The target is profilin from Osteoglossocephalai.

Target sequence: MNQFHNLINDCLIDTKHVESAAILVAKTATVTAASARFQVLPSQAQMFVDAFKNTTLTRERGFHFQDKAYACVRADRNSIYCKYATRGLIMVKTALYIIVATYNDSMYPSVCVEAVEKLAVYLKEKGK

Starting nanobody, numbered sequentially along the chain: QVQLQESGGGLVQAGGSLRLSCAASGSTISGYEMGWYRQAPGKQRELVAVIFFEMTHYADSVKGRFTISRDNAKNTVYLQMDSLRPEDTAVYYCNAKNIFSRSRQYWGQGTQVTVSS

The two are predicted to dock like this:
Amino acid sequence: MNQFHNLINDCLIDTKHVESAAILVAKTATVTAASARFQVLPSQAQMFVDAFKNTTLTRERGFHFQDKAYACVRADRNSIYCKYATRGLIMVKTALYIIVATYNDSMYPSVCVEAVEKLAVYLKEKGK
Amino acid sequence: QVQLQESGGGLVQAGGSLRLSCAASGSTISGYEMGWYRQAPGKQRELVAVIFFEMTHYADSVKGRFTISRDNAKNTVYLQMDSLRPEDTAVYYCNAKNIFSRSRQYWGQGTQVTVSS
Repeated sequence: MNQFHNLINDCLIDTKHVESAAILVAKTATVTAASARFQVLPSQAQMFVDAFKNTTLTRERGFHFQDKAYACVRADRNSIYCKYATRGLIMVKTALYIIVATYNDSMYPSVCVEAVEKLAVYLKEKGK
Repeated sequence: QVQLQESGGGLVQAGGSLRLSCAASGSTISGYEMGWYRQAPGKQRELVAVIFFEMTHYADSVKGRFTISRDNAKNTVYLQMDSLRPEDTAVYYCNAKNIFSRSRQYWGQGTQVTVSS
């Protein structure tokens, strides 16, 4: 059983404020785990990695993913928050991984972000 | 350490508009979840809208009619209320919440909104 799959479900999905989530290996842009029915293509995984390479550009241009042009509302070294109307896309980078999560209009953005950031802290504390 | 001062409440006819403001002092609000809640007589306080950075969430009863926004330079949060209905009558409260410390939240004094038919 994939340990990251359990982390996604227990720490993110079960909060009821994360619609979909994935964990990527930052160095290789590969998906190591994803929530049910969340399909992240290899080119899309690379886009998440690339968004952290130039956060000024990401802030200016936003982030296009799966037919939505998200506006970037925060971008720094480790955290990128994006929105599309009342839906959103959250990316948080650790030493080895990127956590990606979406929320929909029935979910609280702050709870989604809190859950993702807490999982990122957990991974960082484990050296990951 | 955050103090919230609300303004803009009053009496308005159904179908009208009102804009609430919440000025914050003591700390910048840029990293807080800011929100508007309301309490009608005999009811529990309920969510109206929240904003975290520029990400928003609305109660179903106000979607499409109300808009929350913030001006970080003025340290102020707004609630634009359009197409008002008598059931929107309530005391409206501003809230500031640190998402990583739920014990640190702050409330304004409330402002009365009355929507007449």

All structures and binding effects here come from computation, not measurement.

## Round 1

Q: What does F52L do in the binder's CDR2?

A: Predicted binding is reduced. Leucine still meets target S110 and V113, but binder H57 loses its hydrogen bond to the target's D105 backbone, and binder I99 leaves target E114. The larger ring may help seat the surrounding interface.

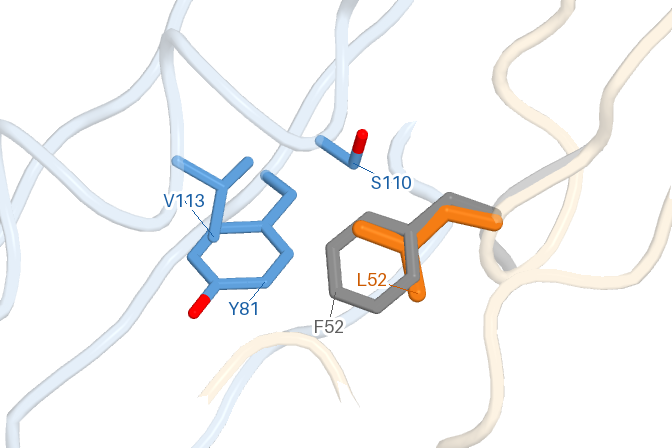
F52L beside target Y81, S110 and V113, with the old side chain gray, the new one orange and target residues blue. Only one of the repeated predictions is pictured each time, with dashes for its possible hydrogen bonds; the text counts only contacts that most of the models share.

## Round 2

Q: How does the binder fare with F53Y in CDR2 and F100I in CDR3?

A: It ranks far lower. Y53 keeps the contacts with target V73, R74 and Y81 and adds a hydrogen bond to R74, while I100 loses target E117. Binder Y58 also leaves target T86, and binder R102 approaches target K118, a potentially repulsive pairing. Neither mutation can be blamed alone.

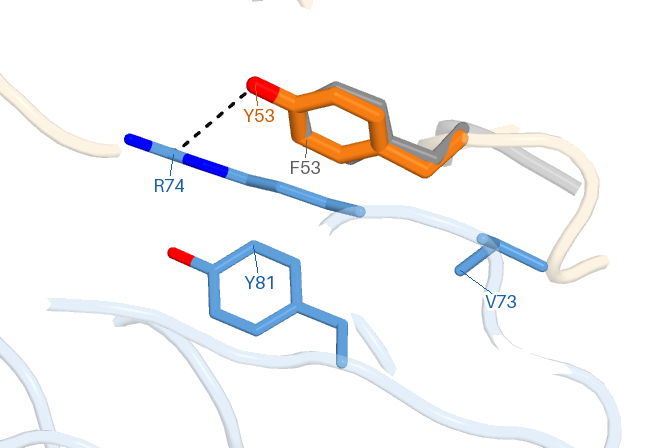
F53Y with target V73, R74 and Y81.

## Round 3

Q: What follows from F52M and T56N, both in CDR2?

A: Predicted binding is greatly reduced, and the binder cannot be placed reliably. F52 rested against target S110 and V113, whereas T56 only grazed target T86 and P109. Flexible methionine may replace a rigid ring poorly, though its effect is not isolated.

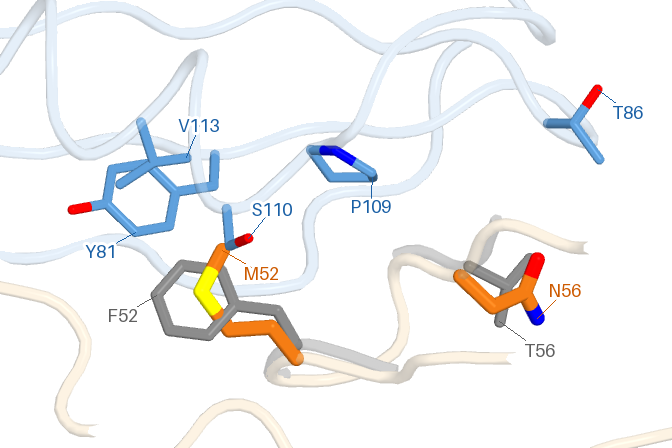
F52M and T56N near target T86, P109, S110 and V113.

## Round 4

Q: What if CDR2 takes F52G and Y58I?

A: The design ranks far worse, with no dependable model of the complex. Glycine removes the side chain covering target S110 and V113, and isoleucine replaces the ring against target T86. The lost aromatic surface is a plausible cause.

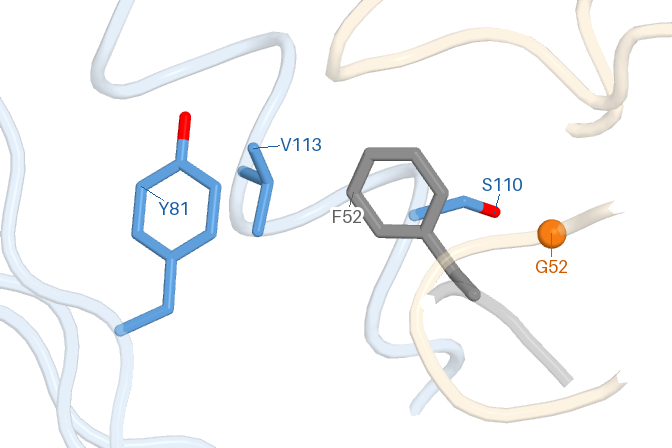
F52G beside target Y81, S110 and V113.

## Round 5

Q: How do E33T in CDR1 and R102H in CDR3 affect the binder?

A: Predicted binding is sharply reduced, and its position becomes uncertain. E33 hydrogen-bonded to target S110, while R102 had no lasting partner. Threonine may be too short to keep that bond, but either mutation could contribute.

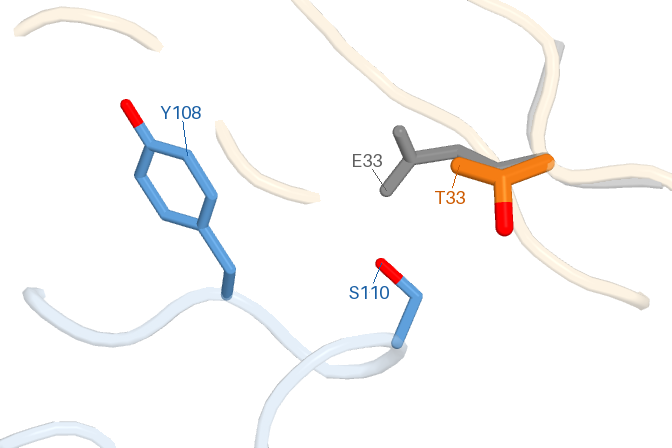
E33T near target Y108 and S110.

## Round 6

Q: What happens with M55R and H57Y in CDR2?

A: This pair ranks far lower and yields no trustworthy bound arrangement. M55 lay among target V73, Y81, Y103 and P109, a largely hydrophobic patch that probably disfavors a charge. Tyrosine may also fail to reproduce H57's hydrogen bonds to the target backbone at D105 and M107.

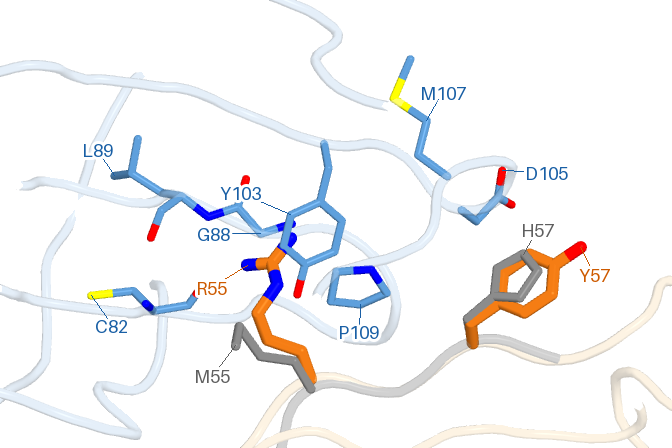
M55R and H57Y laid onto the earlier design's pose, near target Y103, D105, M107 and P109.

## Round 7

Q: What about M55L alone in the binder?

A: It ranks worse. Leucine keeps target V73 and P109 and gains K83, but loses Y81 and Y103; binder Y58 also parts from target T86. Being hydrophobic seems insufficient here, since methionine's longer, unbranched chain reaches both tyrosines.

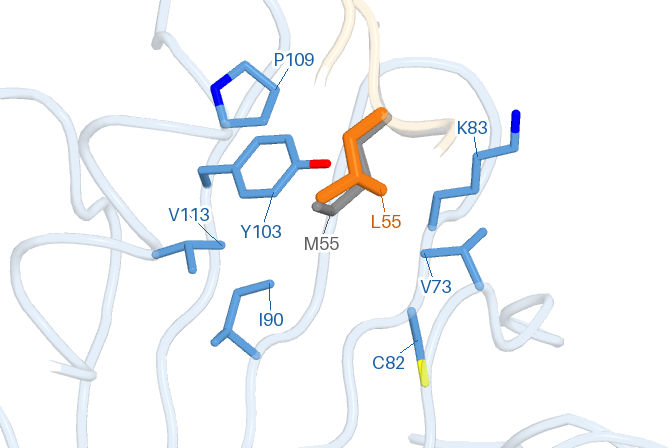
M55L among target V73, K83, Y103 and P109.

## Round 8

Q: Where do I99Q and R102W in CDR3 leave the design?

A: Predicted binding is reduced. I99 touched target S110 and E114, and glutamine retains only S110. Tryptophan, replacing an unengaged arginine, lies against target E114 and hydrogen-bonds to it. A new hydrogen bond evidently does not guarantee a net gain.

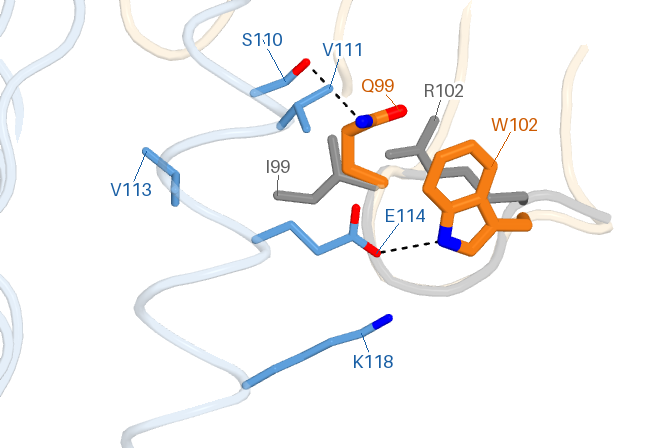
I99Q and R102W near target S110, E114 and K118.

## Round 9

Q: How does CDR2 respond to M55W with H57N?

A: The variant ranks far worse, and its placement is unresolved. Tryptophan may be too bulky for methionine's place beside target Y81 and Y103, while asparagine offers less surface than histidine to target S106, M107 and Y108. The starting design remains the running best.

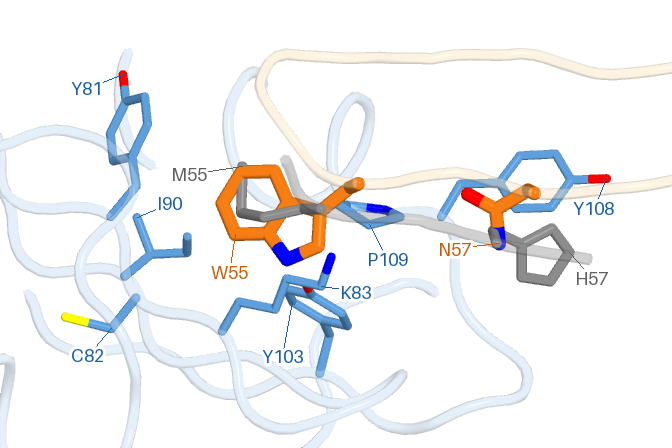
M55W and H57N near target Y81, Y103, Y108 and P109.

## Round 10

Q: What is the effect of I99H in CDR3?

A: Predicted binding is essentially unchanged, and the mutation is not kept. Histidine preserves the contacts with target S110 and E114 and hydrogen-bonds to both. The cost of stripping water from polar groups may cancel that benefit.

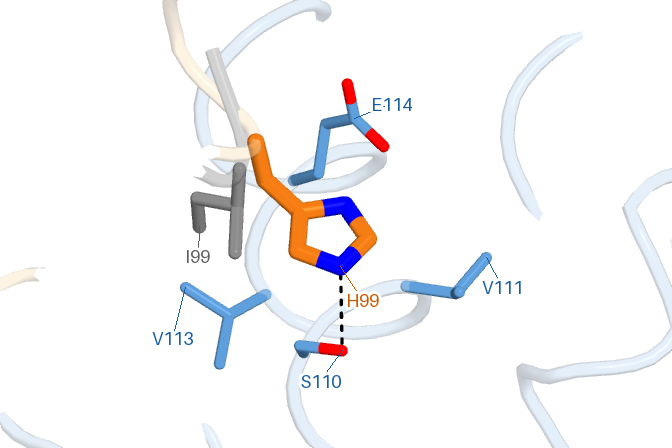
I99H beside target S110, V113 and E114.

## Round 11

Q: What comes of T56Y in CDR2 with F100N in CDR3?

A: The design ranks about the same, so neither is carried forward. Y56 settles against target A85 and T86, where threonine made only glancing contact, while N100 loses target E117. A gain may offset a loss, or both may matter little.

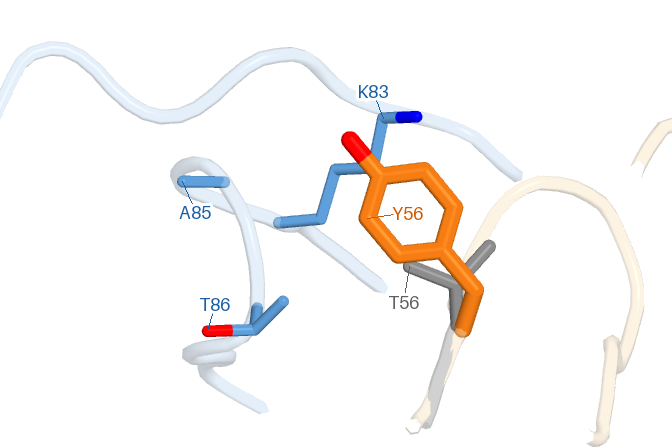
T56Y beside target K83, A85 and T86.

## Round 12

Q: What do T56V and H57K do in CDR2?

A: Predicted binding is improved, and both enter the running best. Valine, like threonine, only brushes target T86 and P109. K57 stays against target M107 and Y108 but gives up histidine's backbone hydrogen bonds. Meanwhile, binder framework residue K63 gains a salt bridge to target D105, which may explain the improvement.

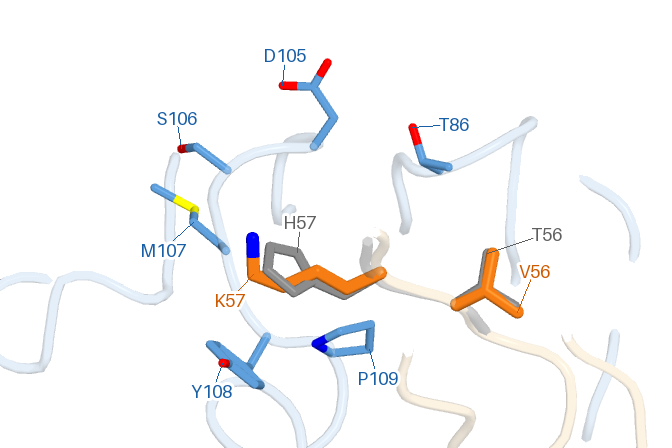
H57K and T56V near target T86, D105, M107 and Y108.

## Round 13

Q: How does this running best take F52S and F53L in CDR2?

A: The result ranks far lower, without a reliable binding geometry. F52 covered target S110 and V113, and F53 met target R74 and Y81. Smaller side chains probably cannot fill the space of these adjacent rings.

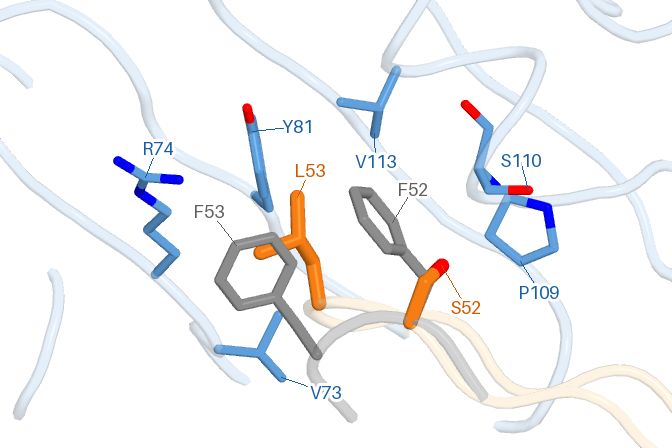
F52S and F53L laid onto the earlier design's pose, near target R74, Y81, S110 and V113.

## Round 14

Q: What if F53Y in CDR2 is paired with S103R in CDR3?

A: The pair ranks higher and is carried forward. Y53 keeps target R74 and Y81 and regains V73. R103 forms a salt bridge with target E114, where serine had no stable contact. Charge pairing is a plausible reason, though neither mutation is tested alone.

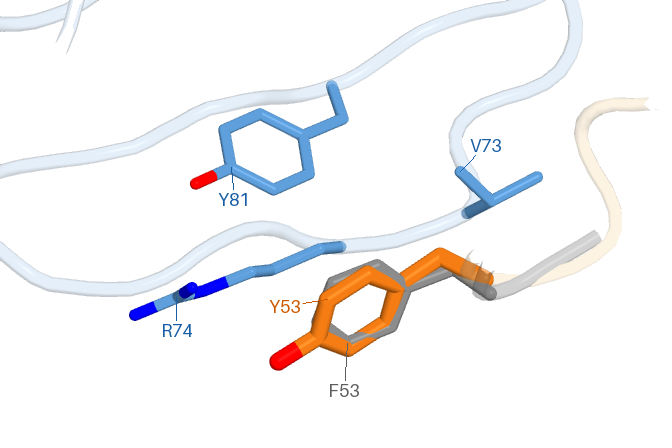
F53Y against target V73, R74 and Y81.

## Round 15

Q: What follows from T28S in CDR1 and the reversal V56T in CDR2?

A: Predicted binding is about unchanged, and the running best stands. Binder position 28 has no steady partner either way, and position 56 still skims target T86 and P109. Binder R102 gains contact with target E114 to no evident benefit. The neutral reversal suggests that H57K drove round 12.

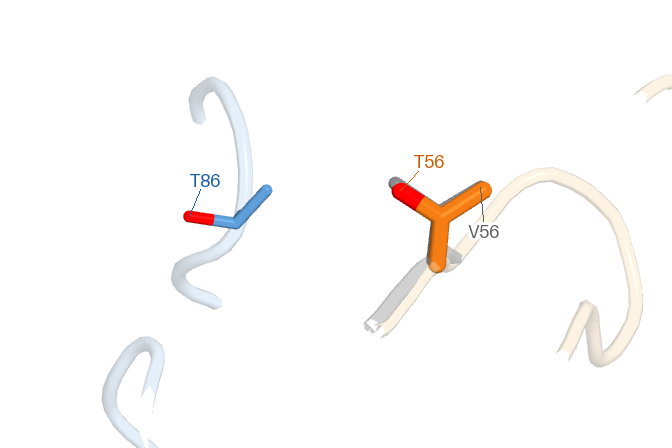
V56T beside target T86.

## Round 16

Q: How do K57D in CDR2 and R103H in CDR3 fare?

A: They rank far worse, leaving the complex poorly defined. In the running best, K57 hydrogen-bonds to the target's S106 backbone and lies along M107 and Y108, while R103 pairs with target E114. Aspartate may be repelled by target D105, and mostly neutral histidine is unlikely to sustain the salt bridge.

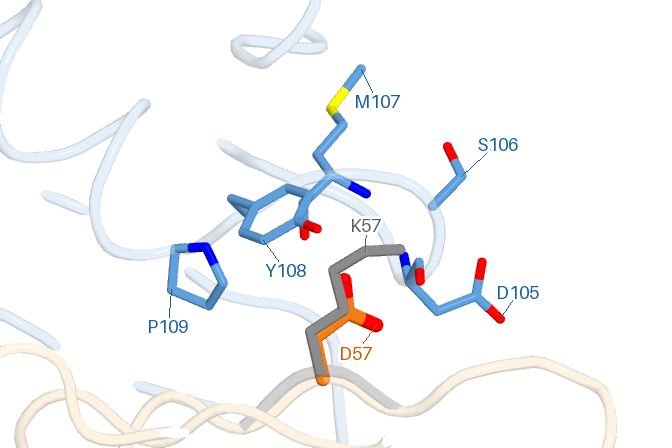
K57D laid onto the earlier design's pose, near target D105, S106, M107 and Y108.

## Round 17

Q: What about T28S in CDR1 with N98D in CDR3?

A: The ranking is much the same, and neither is kept. Neither position engages the target consistently before or after, which probably explains the tolerance.

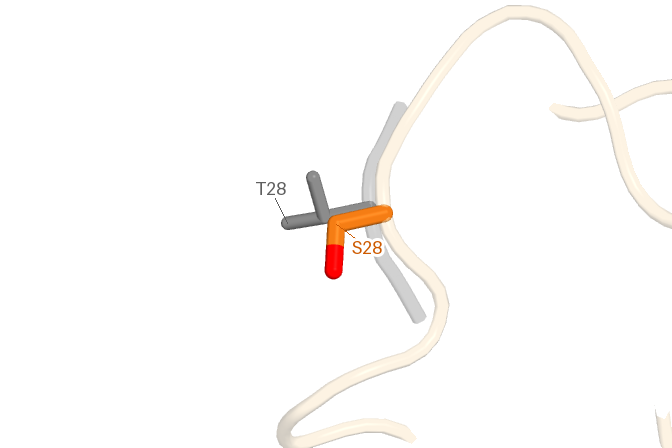
T28S, with no target residue close enough to draw.

## Round 18

Q: What does Y32I do in CDR1?

A: Predicted binding is improved, making this the running best. Neither tyrosine nor isoleucine holds a target contact, so direct interactions do not explain it. Binder F100 newly reaches target E114, hinting at an indirect effect on CDR3.

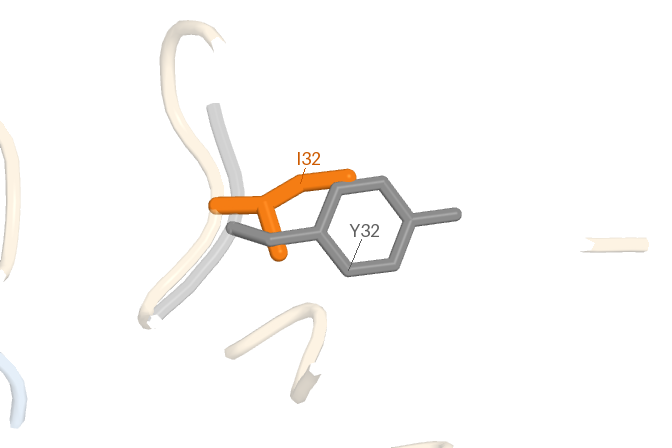
Y32I, with no target residue near enough to show.

## What the predictions favor

The overall best design carries Y32I, F53Y, T56V, H57K and S103R. It ranks far better than the start, and its interface is confidently predicted.

Final sequence: QVQLQESGGGLVQAGGSLRLSCAASGSTISGIEMGWYRQAPGKQRELVAVIFYEMVKYADSVKGRFTISRDNAKNTVYLQMDSLRPEDTAVYYCNAKNIFSRRRQYWGQGTQVTVSS

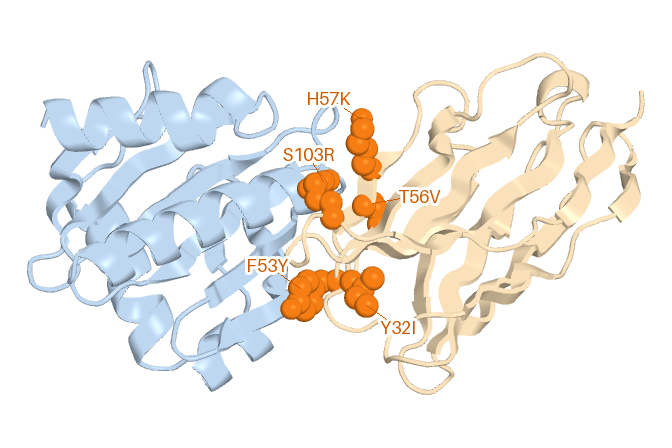
The final complex, with the target pale blue, the binder pale orange and side chains that differ from the start as orange spheres.

The predictions favor an interface centered on the binder's CDR2: phenylalanine at 52 against target S110 and V113, an aromatic ring at 53 against target V73, R74 and Y81, and methionine at 55 reaching target Y81 and Y103. Binder E33 and E54 add hydrogen bonds to target S110 and K83, respectively.

Around this core, they favor positive charge near the target's acidic residues. Binder K57 lies along target S106 to Y108, binder K63 pairs with target D105, and binder R103 with target E114. Isoleucine is preferred to tyrosine at binder position 32, position 99 accepts isoleucine or histidine, and positions 28, 56 and 98 tolerate some variation.

The predictions argue against leucine at binder position 52 or 55. On the less certain evidence of paired mutations, they also disfavor other non-aromatic residues at 52 or 53, charge or extra bulk at 55, an acid at 57, shortening E33 and giving up the arginine at 103.